Engineer: How does an antibody grip a helical surface crowded with acidic side chains, with a few basic and hydrophobic ones among them? The target is the UPF0435 protein AUC31_05210 from Bacillales.

Target sequence: MDLSKQSPENVDFMIEEIKTKLRMVNVDAMKAEHFNTSEYEDLREIYEMVKNRDNFSPNEMQAIASELGSLRK

Starting Fv: VH: QVQLVQSGAEVKKPGSSVKVSCKASGGISNSDIVSWVRQAPGQGLEWMGWIRTDDGTTNYAQKFQGRVIITADESSNTAYMELNSLKSEDTAVYYCAKRGFEYIGGGIPSYIRGFAIWGQGTMVTVSS VL: DIVLTQTPLSLPVSLGDQASISCRSSQSLDPRKAIERLHWYLQKPGQSPKLLIYKASNRASGVPDRFSGSGSGTDFTLKISRVEAEDLGVYFCSQSLENARYTFGAGTKLELK

Predicted starting complex, target first:
Amino acid sequence: MDLSKQSPENVDFMIEEIKTKLRMVNVDAMKAEHFNTSEYEDLREIYEMVKNRDNFSPNEMQAIASELGSLRK
Amino acid sequence: QVQLVQSGAEVKKPGSSVKVSCKASGGISNSDIVSWVRQAPGQGLEWMGWIRTDDGTTNYAQKFQGRVIITADESSNTAYMELNSLKSEDTAVYYCAKRGFEYIGGGIPSYIRGFAIWGQGTMVTVSS
Amino acid sequence: DIVLTQTPLSLPVSLGDQASISCRSSQSLDPRKAIERLHWYLQKPGQSPKLLIYKASNRASGVPDRFSGSGSGTDFTLKISRVEAEDLGVYFCSQSLENARYTFGAGTKLELK
Repeated sequence: MDLSKQSPENVDFMIEEIKTKLRMVNVDAMKAEHFNTSEYEDLREIYEMVKNRDNFSPNEMQAIASELGSLRK
Repeated sequence: QVQLVQSGAEVKKPGSSVKVSCKASGGISNSDIVSWVRQAPGQGLEWMGWIRTDDGTTNYAQKFQGRVIITADESSNTAYMELNSLKSEDTAVYYCAKRGFEYIGGGIPSYIRGFAIWGQGTMVTVSS
Repeated sequence: DIVLTQTPLSLPVSLGDQASISCRSSQSLDPRKAIERLHWYLQKPGQSPKLLIYKASNRASGVPDRFSGSGSGTDFTLKISRVEAEDLGVYFCSQSLENARYTFGAGTKLELK
């Protein structure tokens, strides 16, 4: 996946990878259409942090989900 | 634990170019955005641009568009800032800086859009 | 682009005084985004800037609780309840913008009378 190019497909990919890493089950409102193009670089920062870790406590999962939510429209 | 170590001071003539390096150390290499910020003597901070080090994507401040070139070498965890057509007004300390997460109380991350990590600065003097 | 206006530019104090520094943005961002993107730095003489406050009011790791940030919309304030010698230097507000761009205020020099 070439994340250097901003695209709705790349946004969906990053969101789904974050959901998977955090084992999130109730995130129907987390789709590419809910993010501005101007938030792409901030979203990618969260993705890169999450993909490099294997373990998250429930508090960490909640905090990361909150940060992700702060990037929505 | 990430530390940013910059190359040493430079003295340059007007019209020339300077290239400053910024190496990330401390055991973590990542695809973070690295920004460059400069400060003329006795003046404030001025954001110049950023690079995402893994894929080379850049974004430059309008003031520096056309004169600044920011590059990276992912294998050495080093970013570079090149400023061309130097003028006396370009005399400044040049910093690299990174965004980060703050881990508060039991490892709770908070995404910090501010520069949590700074290099030590590189003085560039432009004089005839 | 967004302009951040800091006042005052110079703030002479005695040790133990309260200090208050204002940062005003030229544009009103979405209130939630404005708060999330307002930062404060301290630059001590001869040193790199250090992050002091993020998200308008959160102290960075190791920052004493005598520092507090507040504000919303276009108006933000940094307060120091009891100035100590180690607090002297130049304070900058900064706003992170869309596409991970940045702007800085001109700075406020906190100095002894």

Analyst: Burying a carboxylate costs it its water, so it generally needs a charge or hydrogen bond in return. Every structure and outcome here is predicted, with no binding measurements behind it. Numbering runs sequentially along each chain; binder residues carry VH or VL, and the rest are the target's.

Engineer: Is it correct that VH D55Y+Y103F outperforms the starting design?

Analyst: Incorrect; it is predicted to underperform. VH Asp55 in CDR-H2 pairs with Arg44 and rests on Ser4, while VH Tyr103 only grazes Met49 and Arg53. The variant has no reliable pose, so blaming the missing charge is an inference. The start remains the working design.

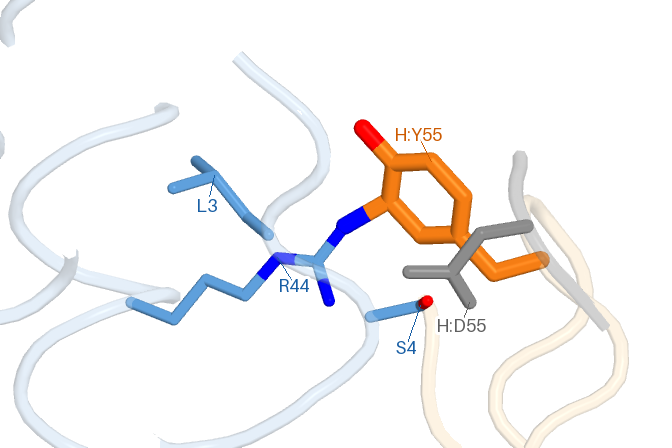
VH D55Y near target Leu3, Ser4 and Arg44, with the old side chain gray, the new one orange and target residues blue. Dashes in these pictures mark polar contacts in a single prediction; some don't hold up in repeat predictions, and the text doesn't count them.

Engineer: Does VL K33D+E98W give the target a stronger partner?

Analyst: No, a much weaker one in the predictions, with no dependable pose. VL Lys33 in CDR-L1 forms a salt bridge with Glu39, which aspartate would probably repel. Tryptophan may also crowd Ser38, where VL Glu98 sits.

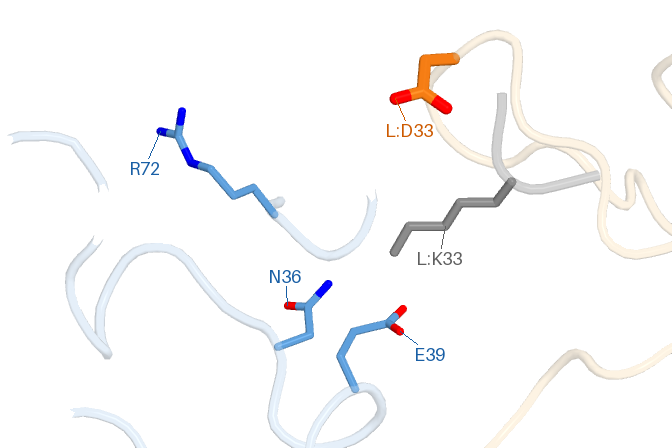
VL K33D laid onto the earlier pose, near target Asn36, Glu39 and Arg72.

Engineer: Is binding worse or better with VH R52Q+F101L?

Analyst: Far worse, as modelled, and the placement is uncertain. VH Arg52 in CDR-H2 bridges Glu41 and Glu45, bonds to the Glu41 backbone and lies against Arg44. VH Phe101 in CDR-H3 covers Ile46 and Met49. Losing the charge, the ring or both could be responsible.

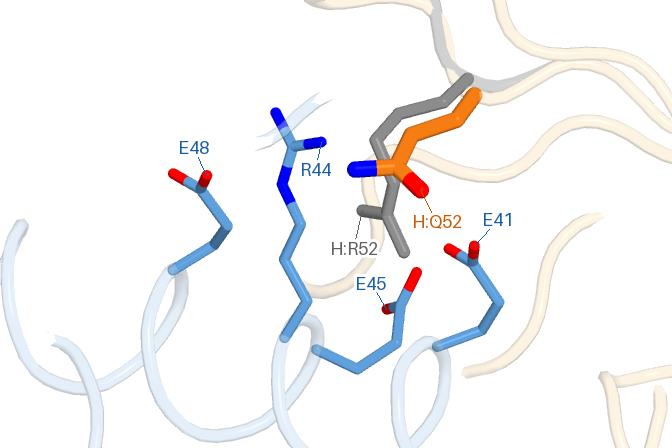
VH R52Q laid onto the earlier pose, near target Glu41, Arg44, Glu45 and Glu48.

Engineer: After VH T57L plus VL R37Y, does the binder attach better?

Analyst: No, it is expected to attach far less well. VH Thr57 only brushes Ser4, but VL Arg37 pairs with Glu39 and Asp42. No trustworthy pose emerges, plausibly because tyrosine cannot offset those acids.

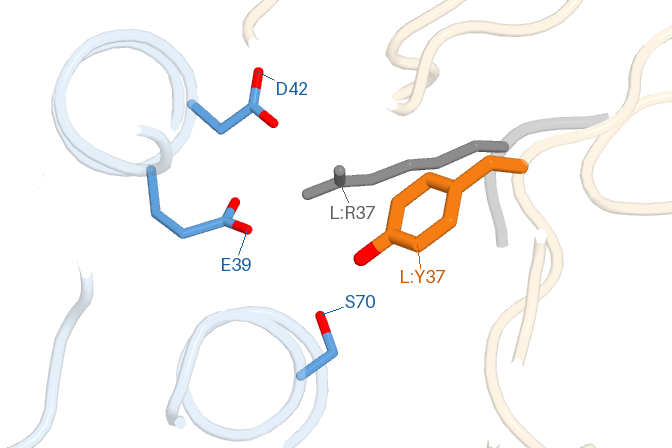
VL R37Y laid onto the earlier pose, near target Glu39, Asp42 and Ser70.

Engineer: Does VH R52K plus VL K55R lose affinity?

Analyst: Yes, predicted affinity is lost. Both changes keep their charge, VH position 52 facing Glu41 and Glu45, and VL position 55 facing Glu67. With no settled pose, I can only suggest that reach and hydrogen-bond geometry also matter.

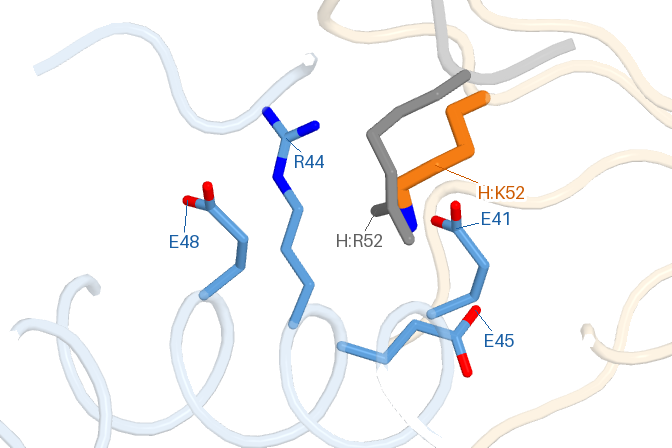
VH R52K near target Glu41, Arg44, Glu45 and Glu48.

Engineer: Is it correct that VH D32K+R52N outperforms the working design?

Analyst: Incorrect; it underperforms in the predictions. VH Asp32 in CDR-H1 sits close to the like-charged Glu45, but lysine there finds no lasting partner. Neither does VH Asn52, so the arginine's salt bridges go unreplaced, a likely cost.

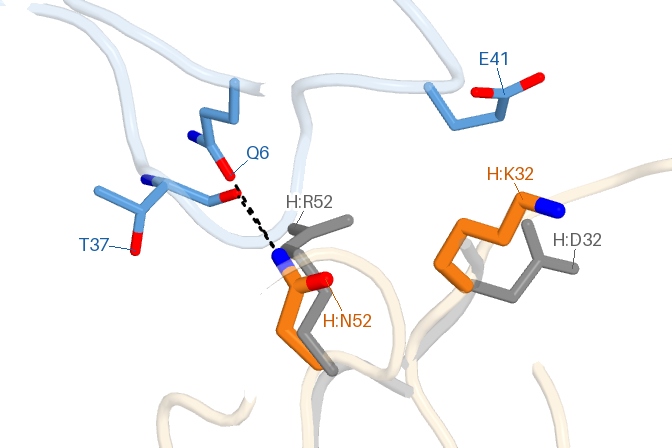
VH R52N and D32K, with the old binder laid onto the new pose, near target Gln6, Thr37 and Glu41.

Engineer: Does VH N30Y plus VL A100Q make a stronger partner?

Analyst: Yes, a stronger one as computed, and it becomes the working design. VL Ala100 in CDR-L3 hardly reaches Glu41, whereas glutamine hydrogen-bonds to Asp42 and Glu45. Neighbouring VL Asn99 gains a bond to the Glu41 backbone. VH position 30 has no persistent contact before or after. Satisfying carboxylates with an amide is a plausible explanation, though neither change is tested alone.

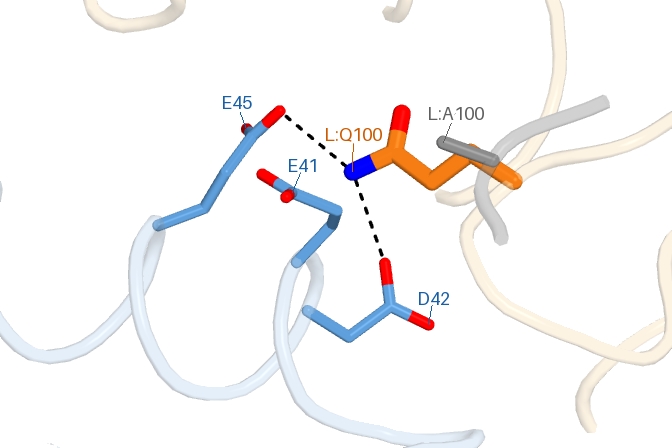
VL A100Q near target Glu41, Asp42 and Glu45.

Engineer: Is binding worse or better with VH E102D+Y111F?

Analyst: Better, by prediction, and both CDR-H3 changes carry forward. VH Tyr111 by now lies against Glu45; phenylalanine instead meets Ile46, Met49 and Glu67. Dropping the hydroxyl may let the ring settle on the hydrophobic patch. VH position 102 holds no steady contact either way. The gain comes although VH Ile104 and VH Ile108 lose packing and VH Asp32 approaches Glu48.

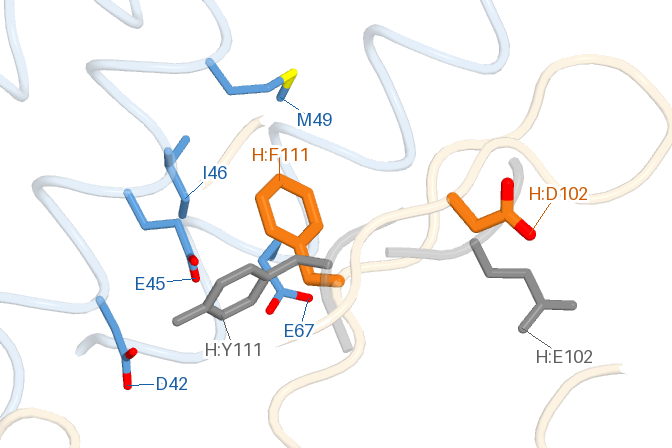
VH Y111F and E102D, with target Asp42, Glu45, Ile46, Met49 and Glu67.

Engineer: After VH P109I+F111L, does it attach better?

Analyst: No, less well in the model. VH Ile109 keeps proline's contact with Glu60 and adds Met49. VH Leu111 leaves Ile46 and Met49 for Asp42, with a backbone bond to Glu67. VH Arg113 loses its Glu67 salt bridge, and VL Asn99 its bonds to the Tyr40 and Glu41 backbone. Leucine may fill the patch less well than a ring.

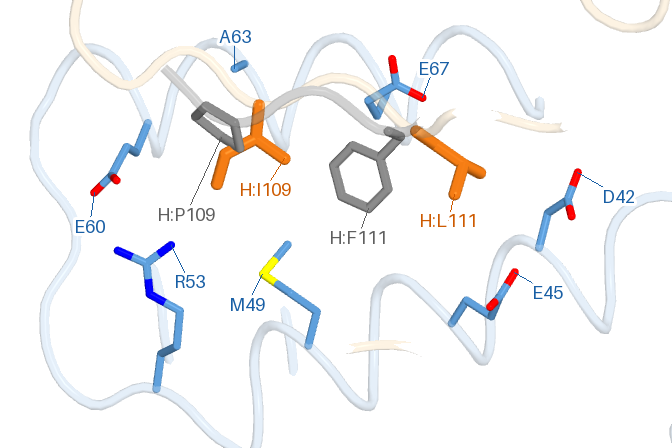
VH F111L and P109I, with target Asp42, Met49, Glu60 and Glu67.

Engineer: Does VH R99G+F101I lose affinity?

Analyst: Yes, a great deal of predicted affinity. VH Arg99 in CDR-H3 bridges Asp42 and Glu45, and glycine offers them nothing. VH Ile101 still touches Met49, as phenylalanine does, so the missing charge is the likelier cause. VL Asn99 again loses its Tyr40 and Glu41 backbone bonds.

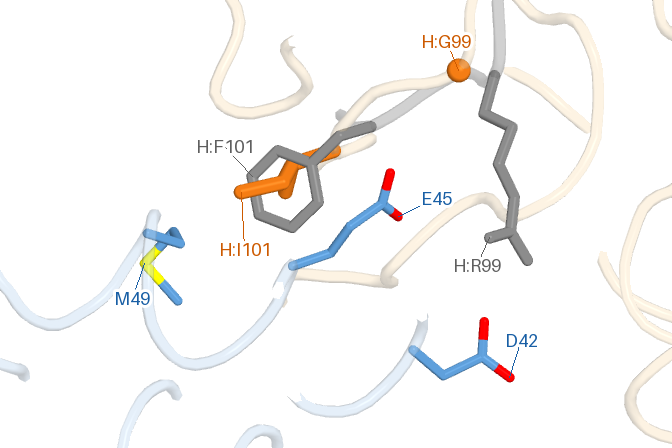
VH R99G and F101I, with target Asp42, Glu45 and Met49.

Engineer: Is it correct that VH T57V plus VL R37K outperforms the working design?

Analyst: Correct; it is predicted to outperform it, and both changes are kept. VH Val57 rests on Ser4, which threonine only skims. VL Lys37 retains the salt bridges to Glu39 and Asp42, and VL Arg32 gains a bond to the Lys73 backbone. Set beside the earlier tyrosine, this suggests VL position 37 needs a positive charge, though the gain could come from either change.

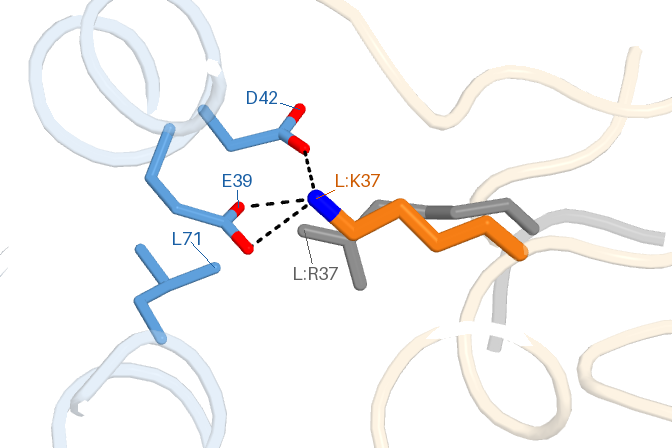
VL R37K near target Glu39, Asp42 and Leu71.

Engineer: Does VH D32L+F111D make a stronger partner?

Analyst: No, a far weaker one as modelled. VH Leu32 replaces a like-charge encounter with packing on Glu48. But VH Asp111 gives up the ring's contacts with Ile46, Met49, Ile64 and Glu67 and lies near Asp42 and Glu45, where repulsion is likely. The pose shifts, and VH Tyr103 and VH Pro109 lose hold of Glu60.

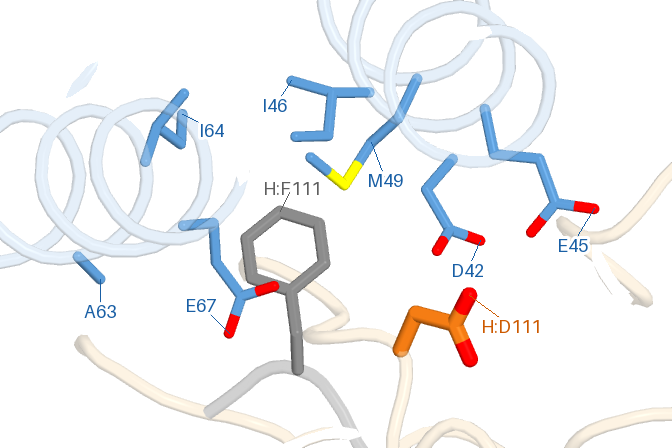
VH F111D near target Asp42, Glu45, Ile46, Met49, Ile64 and Glu67.

Engineer: Is binding worse or better with VH P109I plus VL N99G?

Analyst: Worse, as computed. VH Pro109 sits against Asn59, Glu60 and Ala63, while isoleucine makes only glancing contact. VL Asn99 bonds to the backbone of Thr37, Tyr40 and Glu41; glycine keeps just the main-chain bond with Ser38. VL Gln100 picks up Glu41, but VL Lys33 loses Glu39. Both changes plausibly loosen the fit.

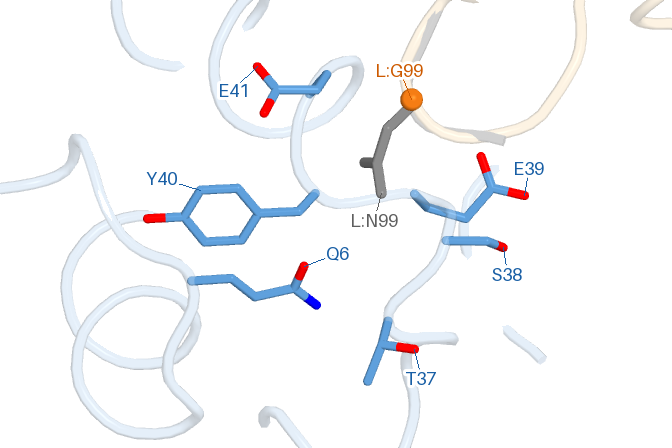
VL N99G near target Thr37, Ser38, Tyr40 and Glu41.

Engineer: After VH D55Y+F111L, does it attach better?

Analyst: No, it is expected to attach much less well. VH Tyr55 touches Ser4 but forfeits the Arg44 salt bridge, and VH Leu111 keeps only Ile46 of the ring's partners. The pose moves, and new packing by VH Ile33 and VH Ile108 apparently cannot compensate.

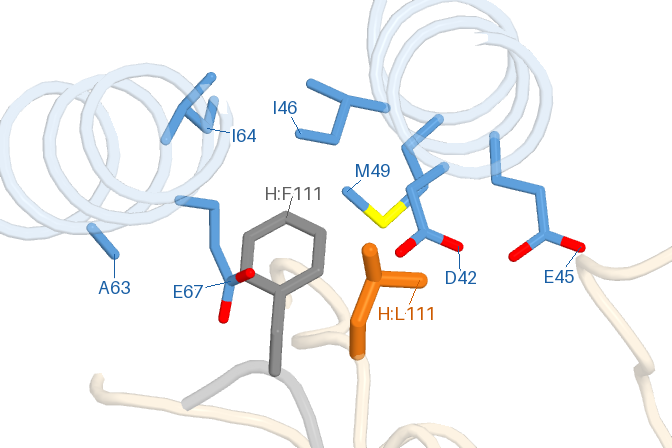
VH F111L near target Ile46, Met49, Ile64 and Glu67.

Engineer: Does VH F111E plus VL N99M lose affinity?

Analyst: Yes, predicted affinity falls sharply, and no credible pose remains. Presumably glutamate suits the acid-rimmed hydrophobic patch poorly, and methionine cannot reproduce the amide's bonds to the target backbone.

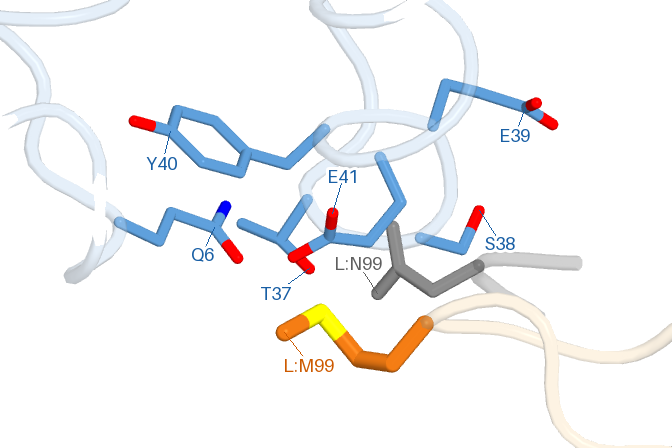
VL N99M near target Thr37, Ser38, Tyr40 and Glu41.

Engineer: Which design comes out best overall?

Analyst: The one combining VH N30Y+T57V+E102D+Y111F with VL R37K+A100Q. It is predicted to bind far better than the start, with moderate confidence in its interface, where VH Tyr30 now rests on Met49.

Final Fv: VH: QVQLVQSGAEVKKPGSSVKVSCKASGGISYSDIVSWVRQAPGQGLEWMGWIRTDDGVTNYAQKFQGRVIITADESSNTAYMELNSLKSEDTAVYYCAKRGFDYIGGGIPSFIRGFAIWGQGTMVTVSS VL: DIVLTQTPLSLPVSLGDQASISCRSSQSLDPRKAIEKLHWYLQKPGQSPKLLIYKASNRASGVPDRFSGSGSGTDFTLKISRVEAEDLGVYFCSQSLENQRYTFGAGTKLELK

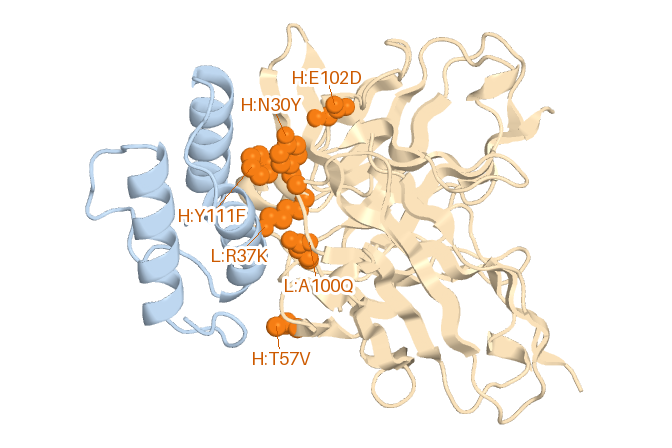
The whole final complex, with the target pale blue, the binder pale orange and side chains that differ from the start as orange spheres.

Engineer: What does this target want from a binder?

Analyst: The predictions favor positive charges facing its acids: arginine at VH 52 for Glu41, arginine at VH 99 for Asp42 and Glu45, and lysines at VL 33 and 37 around Glu39 and Asp42. Arg44 is the exception, suiting aspartate at VH 55. They also favor phenylalanine at VH 111 over Ile46, Met49 and Ile64, proline at VH 109, small hydrophobic valine at VH 57, and amides at VL 99 and 100 for the target backbone and Asp42.

They disfavor acids or leucine at VH 111, removing or reversing the paired charges, and even lysine at VH 52. Since changes always come in pairs, each preference for a single position remains an inference.